# Fitting a minibinder to a PTS IIB subunit

How do you cover an oily patch of protein without stranding the polar groups around it? This site mixes methionines, other aliphatic side chains and a phenylalanine with hydroxyls, carboxylates and exposed backbone, which need new partners when a binder displaces their water.

The target is the lactose/cellobiose-specific IIB subunit of a phosphotransferase system (PTS) from Anaerofustis, or possibly one domain of it. The binder is a helical minibinder of 94 residues. All structures and outcomes here are predictions from a structural model, plausible but untested by experiment.

Target sequence: MKIITVCGMGMGTSLILKMTIESVLKKEGLSAEVVHSDLGSAKAQNADLFAISVDMVNAFGESGKNYVAVQSVFDENGVRETVLPVVKKFLEENEK

Starting binder: SGALRRAERERARPTVALLRRILRFVRRQVRRYMRFKRRYGGNPPPQAYRNHLDFLDDFIQEVRKSKRQFNARTKRAANRFIREVRALKRRVLN

Structure prediction before any mutation:
């Protein structure tokens, strides 16, 4: 499973979200490739899931890509609630 | 009371740990950049210099933005993060 994290113009926010997702997956014993990206590069790439901050929804939502939006990139509990169900559903559907 | 303070620490613990992990990562990237800069005799390509400064600023800005939503304990950790990254940025500027 490949997850791309997307932020606005800077790479720091997408990297923070990557680290938060990696922390959540590790605690759940799950494995996925998490790659951080800027918006322009992300629109040209393919992934099983895009994870973005909610402030990027307008800029990213027209892409037609499969995404989730998180309220805060630092909020591990919020990221868990938003991202983990989608990851588990994907793994159930593609790992059997 | 002590129970309330313990509960606040436990609620803040994941975010404080994440801030520390990110700061360690940022320090590693500054060390890598400073080695790269030395290979160019202190005069790296201008775009590499600007990109590294922008990278550091992104962390400062995102932590400052998110800090408004943190409790007092997490705000102290965020303030330390900002100070440390600003100090690293000053080393890059010199």
């Amino acid at each position: 499973m490949k997850i791309i994290t997307v932020c606005g113009m800077g790479m720091g926010t997408s990297l923070i979200l990557k680290m938060t997702i990696e922390s959540v997956l590790k605690k759940e014993g799950l494995s996925a490739e998490v790659v951080h990206s800027d918006l322009g590069s992300a629109k040209a790439q393919n992934a099983d899931l895009f994870a973005i901050s909610v402030d990027m929804v307008n800029a990213f939502g027209e892409s037609g890509k499969n995404y989730v939006a998180v309220q805060s990139v630092f909020d591990e509990n919020g990221v868990r609630e938003t991202v983990l169900p989608v990851v588990k559903k994907f793994l159930e559907e593609n790992e059997k | 009371s002590g129970a309330l303070r313990r509960a606040e620490r436990e609620r803040a613990r994941p975010t404080v740990a994440l801030l520390r992990r990110i700061l360690r990562f940022v320090r590693r990237q500054v060390r890598r950049y400073m080695r790269f800069k030395r290979r160019y005799g202190g005069n790296p390509p201008p775009q590499a210099y600007r990109n590294h400064l922008d990278f550091l600023d992104d962390f400062i800005q995102e932590v400052r933005k998110s800090k408004r939503q943190f409790n007092a304990r997490t705000k102290r950790a965020a303030n330390r993060f900002i100070r440390e990254v600003r100090a690293l940025k000053r080393r890059v500027l010199n």

Each mutant is compared with the parent sequence, meaning the best design up to that point.

## 1. V63Y and S66Y

Problem: What happens when two small side chains on the binder's second helix become tyrosines?

Solution: The prediction is essentially unchanged, and the parent sequence stays. Y66 keeps the serine's contact with target F74 and also reaches target Q71 and S72, while Y63 only grazes the F74 ring that valine rests against. The two effects may cancel.

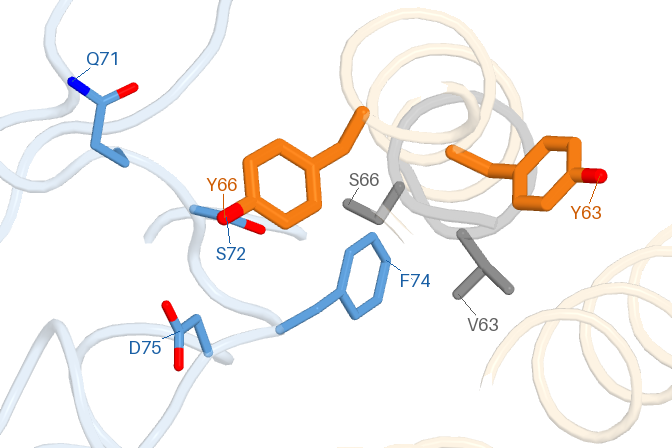
V63Y and S66Y beside target Q71, S72 and F74, with old side chains gray, new ones orange and target residues blue. In every panel, a dashed line is a polar contact in that particular model; the text goes by what most predictions agree on, which may be fewer bonds.

## 2. F25E

Problem: How does the binder fare with a carboxylate in place of a ring on its first helix?

Solution: F25E brings a large predicted gain and enters the parent sequence. F25 lies against target L15, whereas E25 lies against target M19, and binder F55 picks up contacts with target M11 and G12. Glutamate forms no salt bridge here, so the benefit may come from how the helices settle.

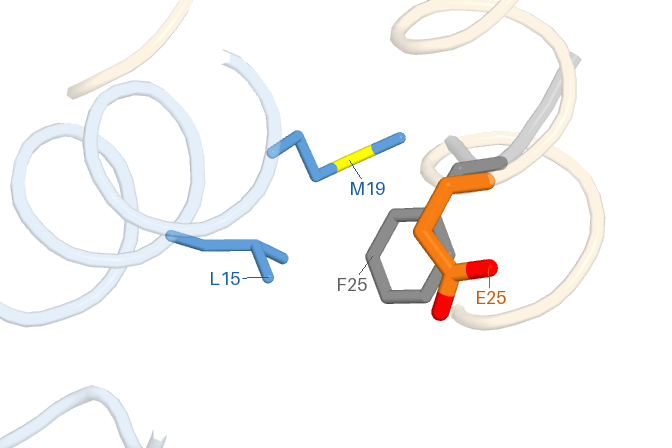
F25E with target L15 and M19.

## 3. R21S and F55Y

Problem: What follows from shortening binder R21 and adding a hydroxyl to binder F55?

Solution: A loss is predicted. Serine scarcely reaches target M19, which the long arginine leans on. Y55 keeps target M11 and G12 and hydrogen-bonds to target H36, but gives up L15. The new bond apparently cannot repay the lost packing, though either mutation could be responsible.

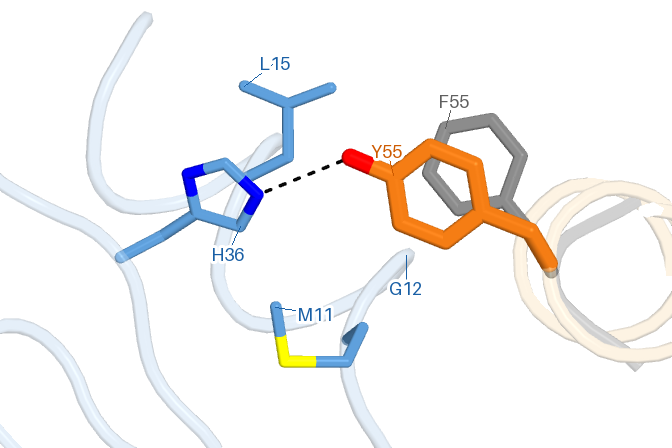
F55Y with target M11, G12, L15 and H36.

## 4. L18N and D58G

Problem: Suppose binder L18 turns polar and D58 loses its side chain. What then?

Solution: The pair gives a predicted loss. L18 covers target M19, T20 and F74, while N18 hydrogen-bonds to T20 and touches target E76. On the second helix, D58 hydrogen-bonds to the backbone of target M11 and G12, but glycine merely brushes target T13. New polar contacts from binder K65 and S66 seem insufficient compensation.

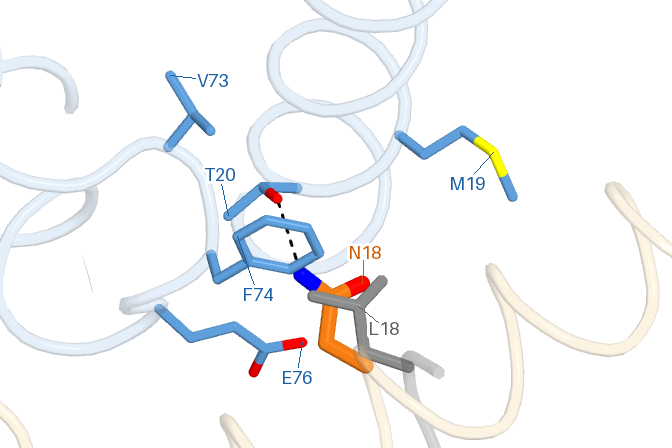
L18N with target M19, T20, F74 and E76.

## 5. E62R

Problem: What does reversing a charge on the binder's second helix do?

Solution: It produces a predicted loss. Like glutamate, R62 lies against target I16, V73 and F74, and it adds a hydrogen bond to target T13 and a salt bridge to target D55. Binder D58 trades its bond to the target's M11 backbone for bonds to T13. These reasonable-looking contacts do not explain the result.

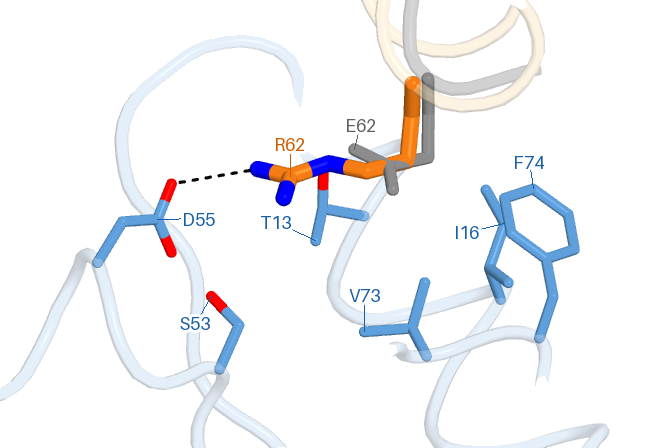
E62R with target T13, I16, D55, V73 and F74.

## 6. F59Q and F70Y

Problem: How does the binder respond when two phenylalanines become more polar?

Solution: The predicted loss is large, and the mutant cannot be placed reliably on the target. In the parent sequence, F59 covers target G12, L15 and I16, and loop residue F70 meets target F74. An amide may suit the first, nonpolar patch poorly, but neither mutation is tested alone.

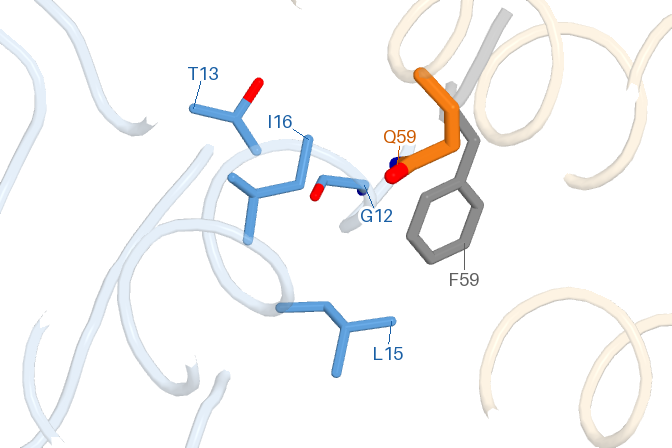
F59Q with target G12, L15 and I16.

## 7. I22Y and E25W

Problem: What comes of putting two large aromatics on the binder's first helix?

Solution: A large predicted loss results, with no trustworthy bound arrangement. In the parent sequence, I22 nestles among target I16, M19 and F74, and E25 also touches M19. The rings may crowd this surface, and removing the glutamate may be costly in itself.

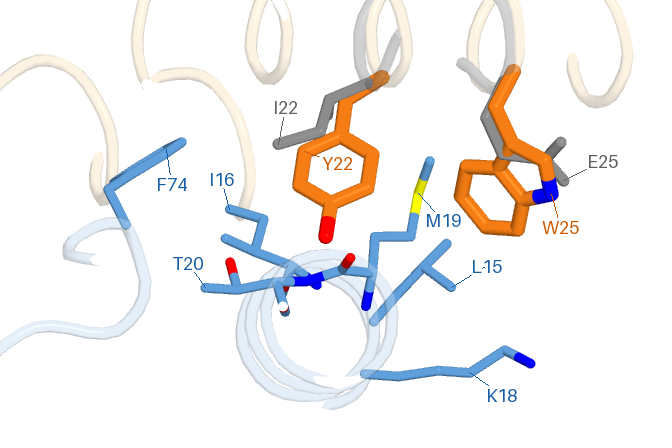
I22Y and E25W laid onto the parent sequence's pose, with target L15, I16, M19 and F74.

## 8. V63L

Problem: Does one more carbon at binder position 63 matter?

Solution: The prediction stays about level, so valine remains. Leucine touches target F74 just as valine does. Elsewhere, binder E25 gains target L15 and binder L18 loses F74, among other shifts with little net effect.

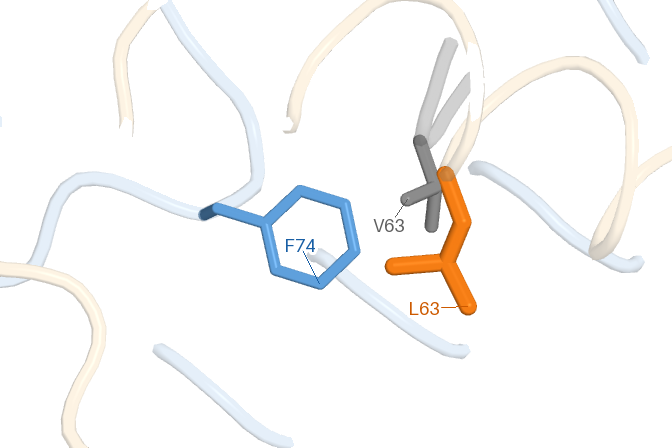
V63L beside target F74.

## 9. R21G and F55L

Problem: What if binder R21 is cut back to glycine and F55 becomes aliphatic?

Solution: This mutant shows a predicted loss. Glycine has almost none of arginine's contact with target M19. Leucine only skims target M11 and G12, where phenylalanine covers both along with L15. Reduced packing at either position is a plausible cause, and glycine may also loosen the helix.

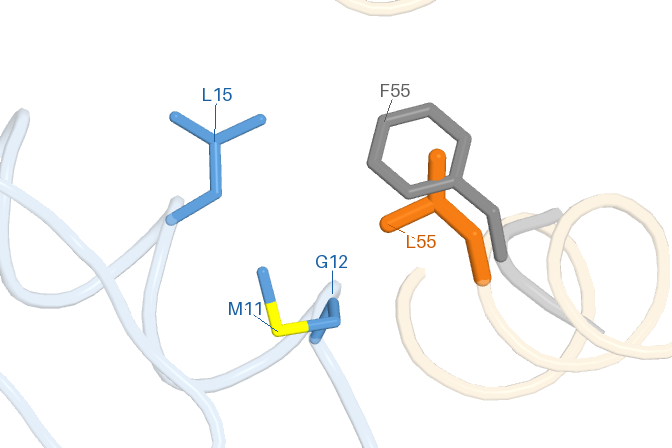
F55L with target M11, G12 and L15.

## 10. E62D and S66V

Problem: How do a shorter acid and a small hydrophobe fare on the binder's second helix?

Solution: Together they give a predicted loss. D62 hydrogen-bonds to target T13 but no longer reaches target V73. V66 touches target F74, as serine does, while binder F70 loses that ring. Shorter reach at 62 or lost polarity at 66 could contribute.

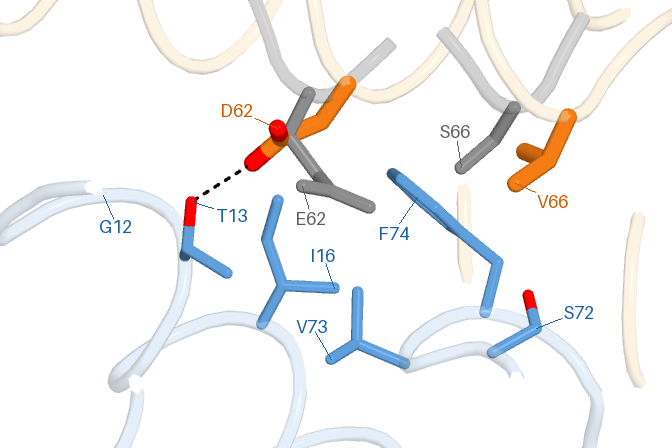
E62D and S66V with target T13, I16, V73 and F74.

## 11. E25M

Problem: What happens when binder E25 gives way to an uncharged chain of similar length?

Solution: The outcome is a large predicted loss. Methionine lacks glutamate's contact with target M19 and hardly meets target L15, although binder R21 gains a salt bridge to target E22. Since phenylalanine also trails glutamate, this position seems to prefer a polar or acidic tip despite its oily neighbors.

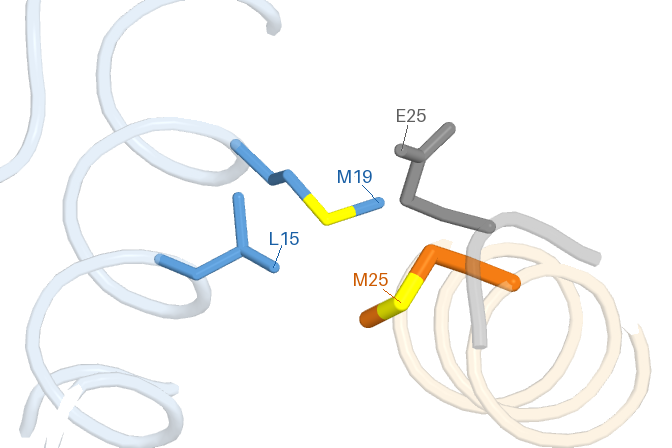
E25M with target L15 and M19.

## 12. V63I

Problem: Does a larger beta-branched residue at binder position 63 make a difference?

Solution: No appreciable change is predicted, and the parent sequence stands. Isoleucine keeps valine's contact with target F74, while binder L18 exchanges F74 for target E76. As with leucine, extra hydrocarbon here appears tolerated but unrewarded.

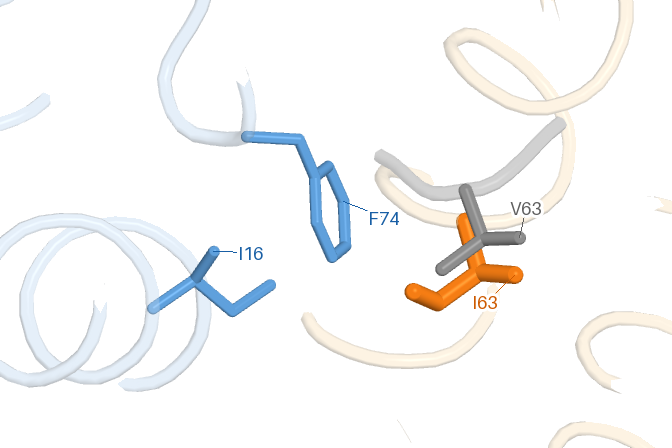
V63I with target I16 and F74.

## 13. D58L and E62D

Problem: What is the effect of making one binder acid nonpolar and shortening another?

Solution: A large loss is predicted, and the binder's placement becomes uncertain. In the parent sequence, D58 bonds to the backbone of target M11 and G12, and E62 spans target T13, I16, V73 and F74. A leucine side chain cannot accept hydrogen bonds, so it may leave backbone amides unsatisfied. E62D may share the blame.

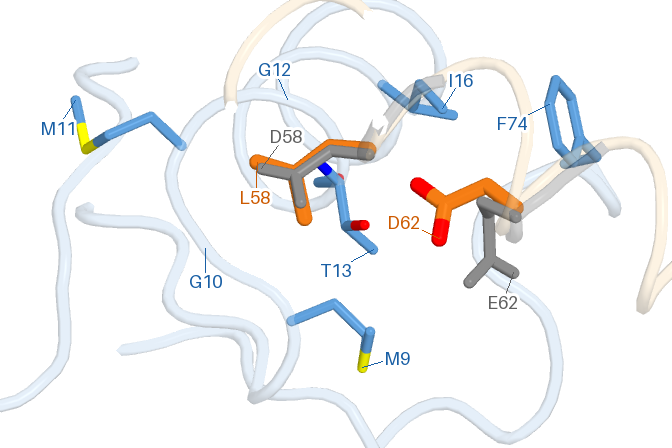
D58L and E62D laid onto the parent sequence's pose, with target G10, M11, G12, T13 and I16.

## 14. F55I and Q69D

Problem: How does the binder's second helix take a branched residue at 55 and an acid at 69?

Solution: The result is a predicted loss. I55 holds target M11 but lets go of G12 and L15. Q69 only brushes target S72, and D69 has no lasting contact. The missing ring at 55 looks the likelier cause, though this mutant does not isolate it.

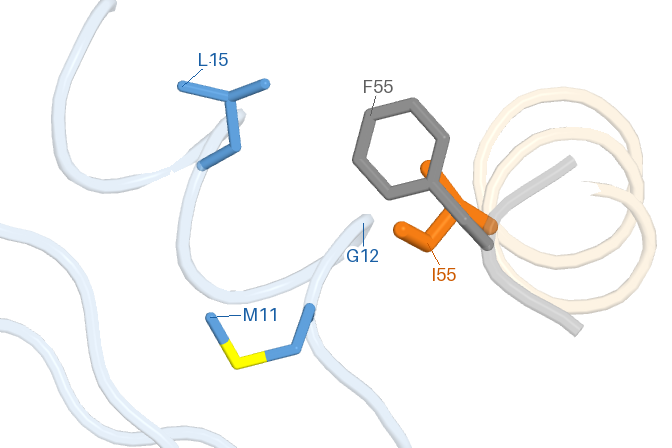
F55I with target M11, G12 and L15.

## 15. E62L and F70Y

Problem: What if binder position 62 turns nonpolar while the loop's F70 gains a hydroxyl?

Solution: The prediction is a loss. L62 retains glutamate's contacts with target T13 and F74 but drops I16 and V73. Y70 has only a glancing contact with target F74, and binder L19 loses that ring too. Thinner coverage of this nonpolar surface may be responsible.

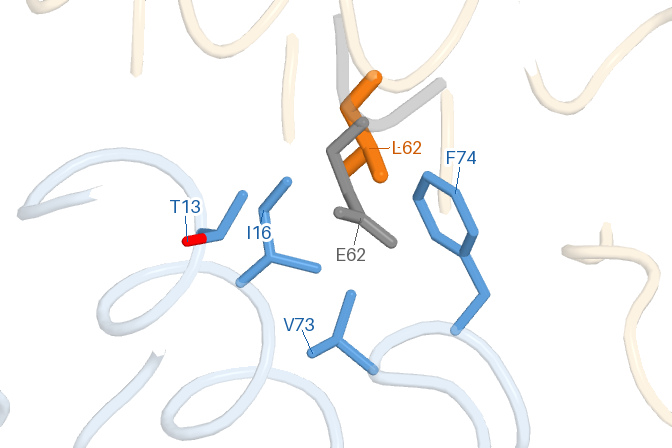
E62L with target T13, I16, V73 and F74.

## 16. V63T and S66E

Problem: What do a new hydroxyl and a new carboxylate do beside target F74?

Solution: They yield a large predicted gain, and both join the parent sequence. Each position still touches F74, and E66 adds hydrogen bonds to target S72 and the V73 backbone. The backbone of binder T15 also bonds to target E76. Glutamate plausibly lays its methylenes along the ring while its tip reaches polar partners, but the threonine's contribution cannot be separated.

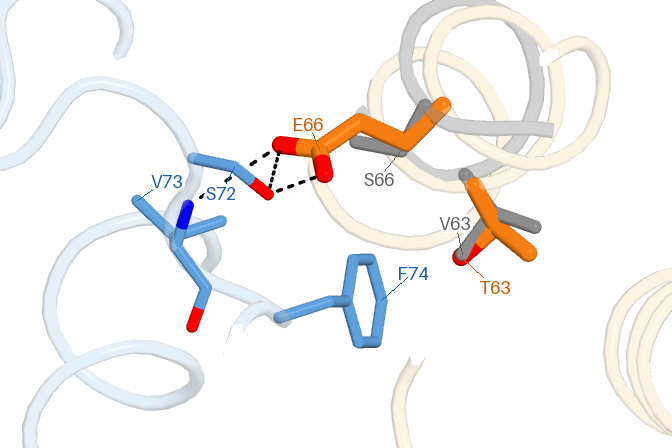
V63T and S66E with target S72, V73 and F74.

## 17. F59L and E62R

Problem: How does the charge reversal at binder position 62 fare in this background, paired with a smaller hydrophobe at 59?

Solution: The pair earns a predicted gain and is carried forward. L59 keeps target G12 and I16 but releases L15. R62 preserves glutamate's packing, adding a hydrogen bond to target T13 and a salt bridge to target D55, and binder D58 gains bonds to T13. Those bonds also appear in mutant 5, a predicted loss, so context seems decisive. The smaller L59 or the nearby acidic E66 may help accommodate arginine.

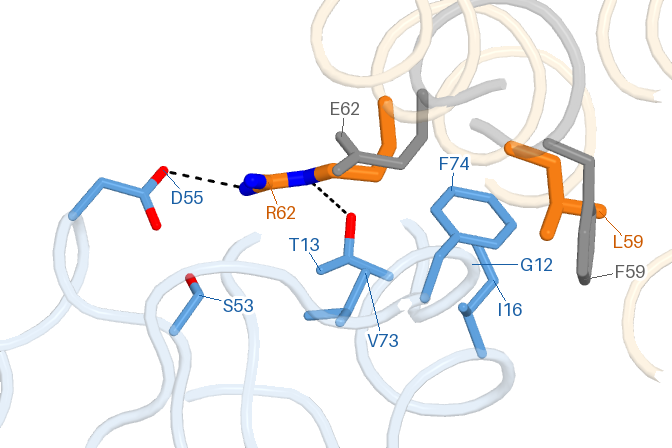
F59L and E62R with target G12, T13, I16, D55 and V73.

## What this target wants from a binder

Mutant 17 is the best design overall. It carries F25E, F59L, E62R, V63T and S66E, with a large predicted gain over the start and a confidently modelled interface.

Final binder: SGALRRAERERARPTVALLRRILREVRRQVRRYMRFKRRYGGNPPPQAYRNHLDFLDDLIQRTRKEKRQFNARTKRAANRFIREVRALKRRVLN

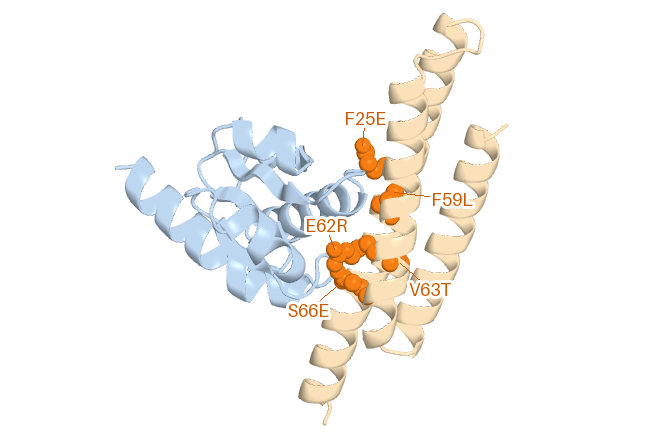
The whole final complex, with the target pale blue, the binder pale orange and side chains that differ from the start as orange spheres.

The predictions favor a nonpolar center. Binder L18, L19 and I22 together cover target I16, M19 and F74, with binder T63 and F70 also flanking that ring. Binder F55 and L59 cover the patch formed by target M11, G12, L15 and I16. Phenylalanine is the favored residue at 55, and a long arginine at 21, although their replacements are all tested in pairs. Position 59 accepts phenylalanine or leucine, and position 63 tolerates several side chains without rewarding bulk.

Around that center, the predictions favor polar side chains of suitable reach: aspartate at binder 58 for the target backbone at G12 and T13, glutamate at 66 for target S72 and V73, and glutamate at 25, the preference best supported by single mutations. Arginine at 62 reaches target D55, but is favored only in the design that also has L59, T63 and E66.

The predictions disfavor hydrophobes at binder 25. With the caution due to paired mutations, they also argue against removing the acid at 58, placing amides at 18 or 59, placing tyrosine at 22 or 70, and shortening the side chain at 62. An added hydrogen bond or salt bridge does not ensure a predicted gain, so judge each together with the packing and charges around it.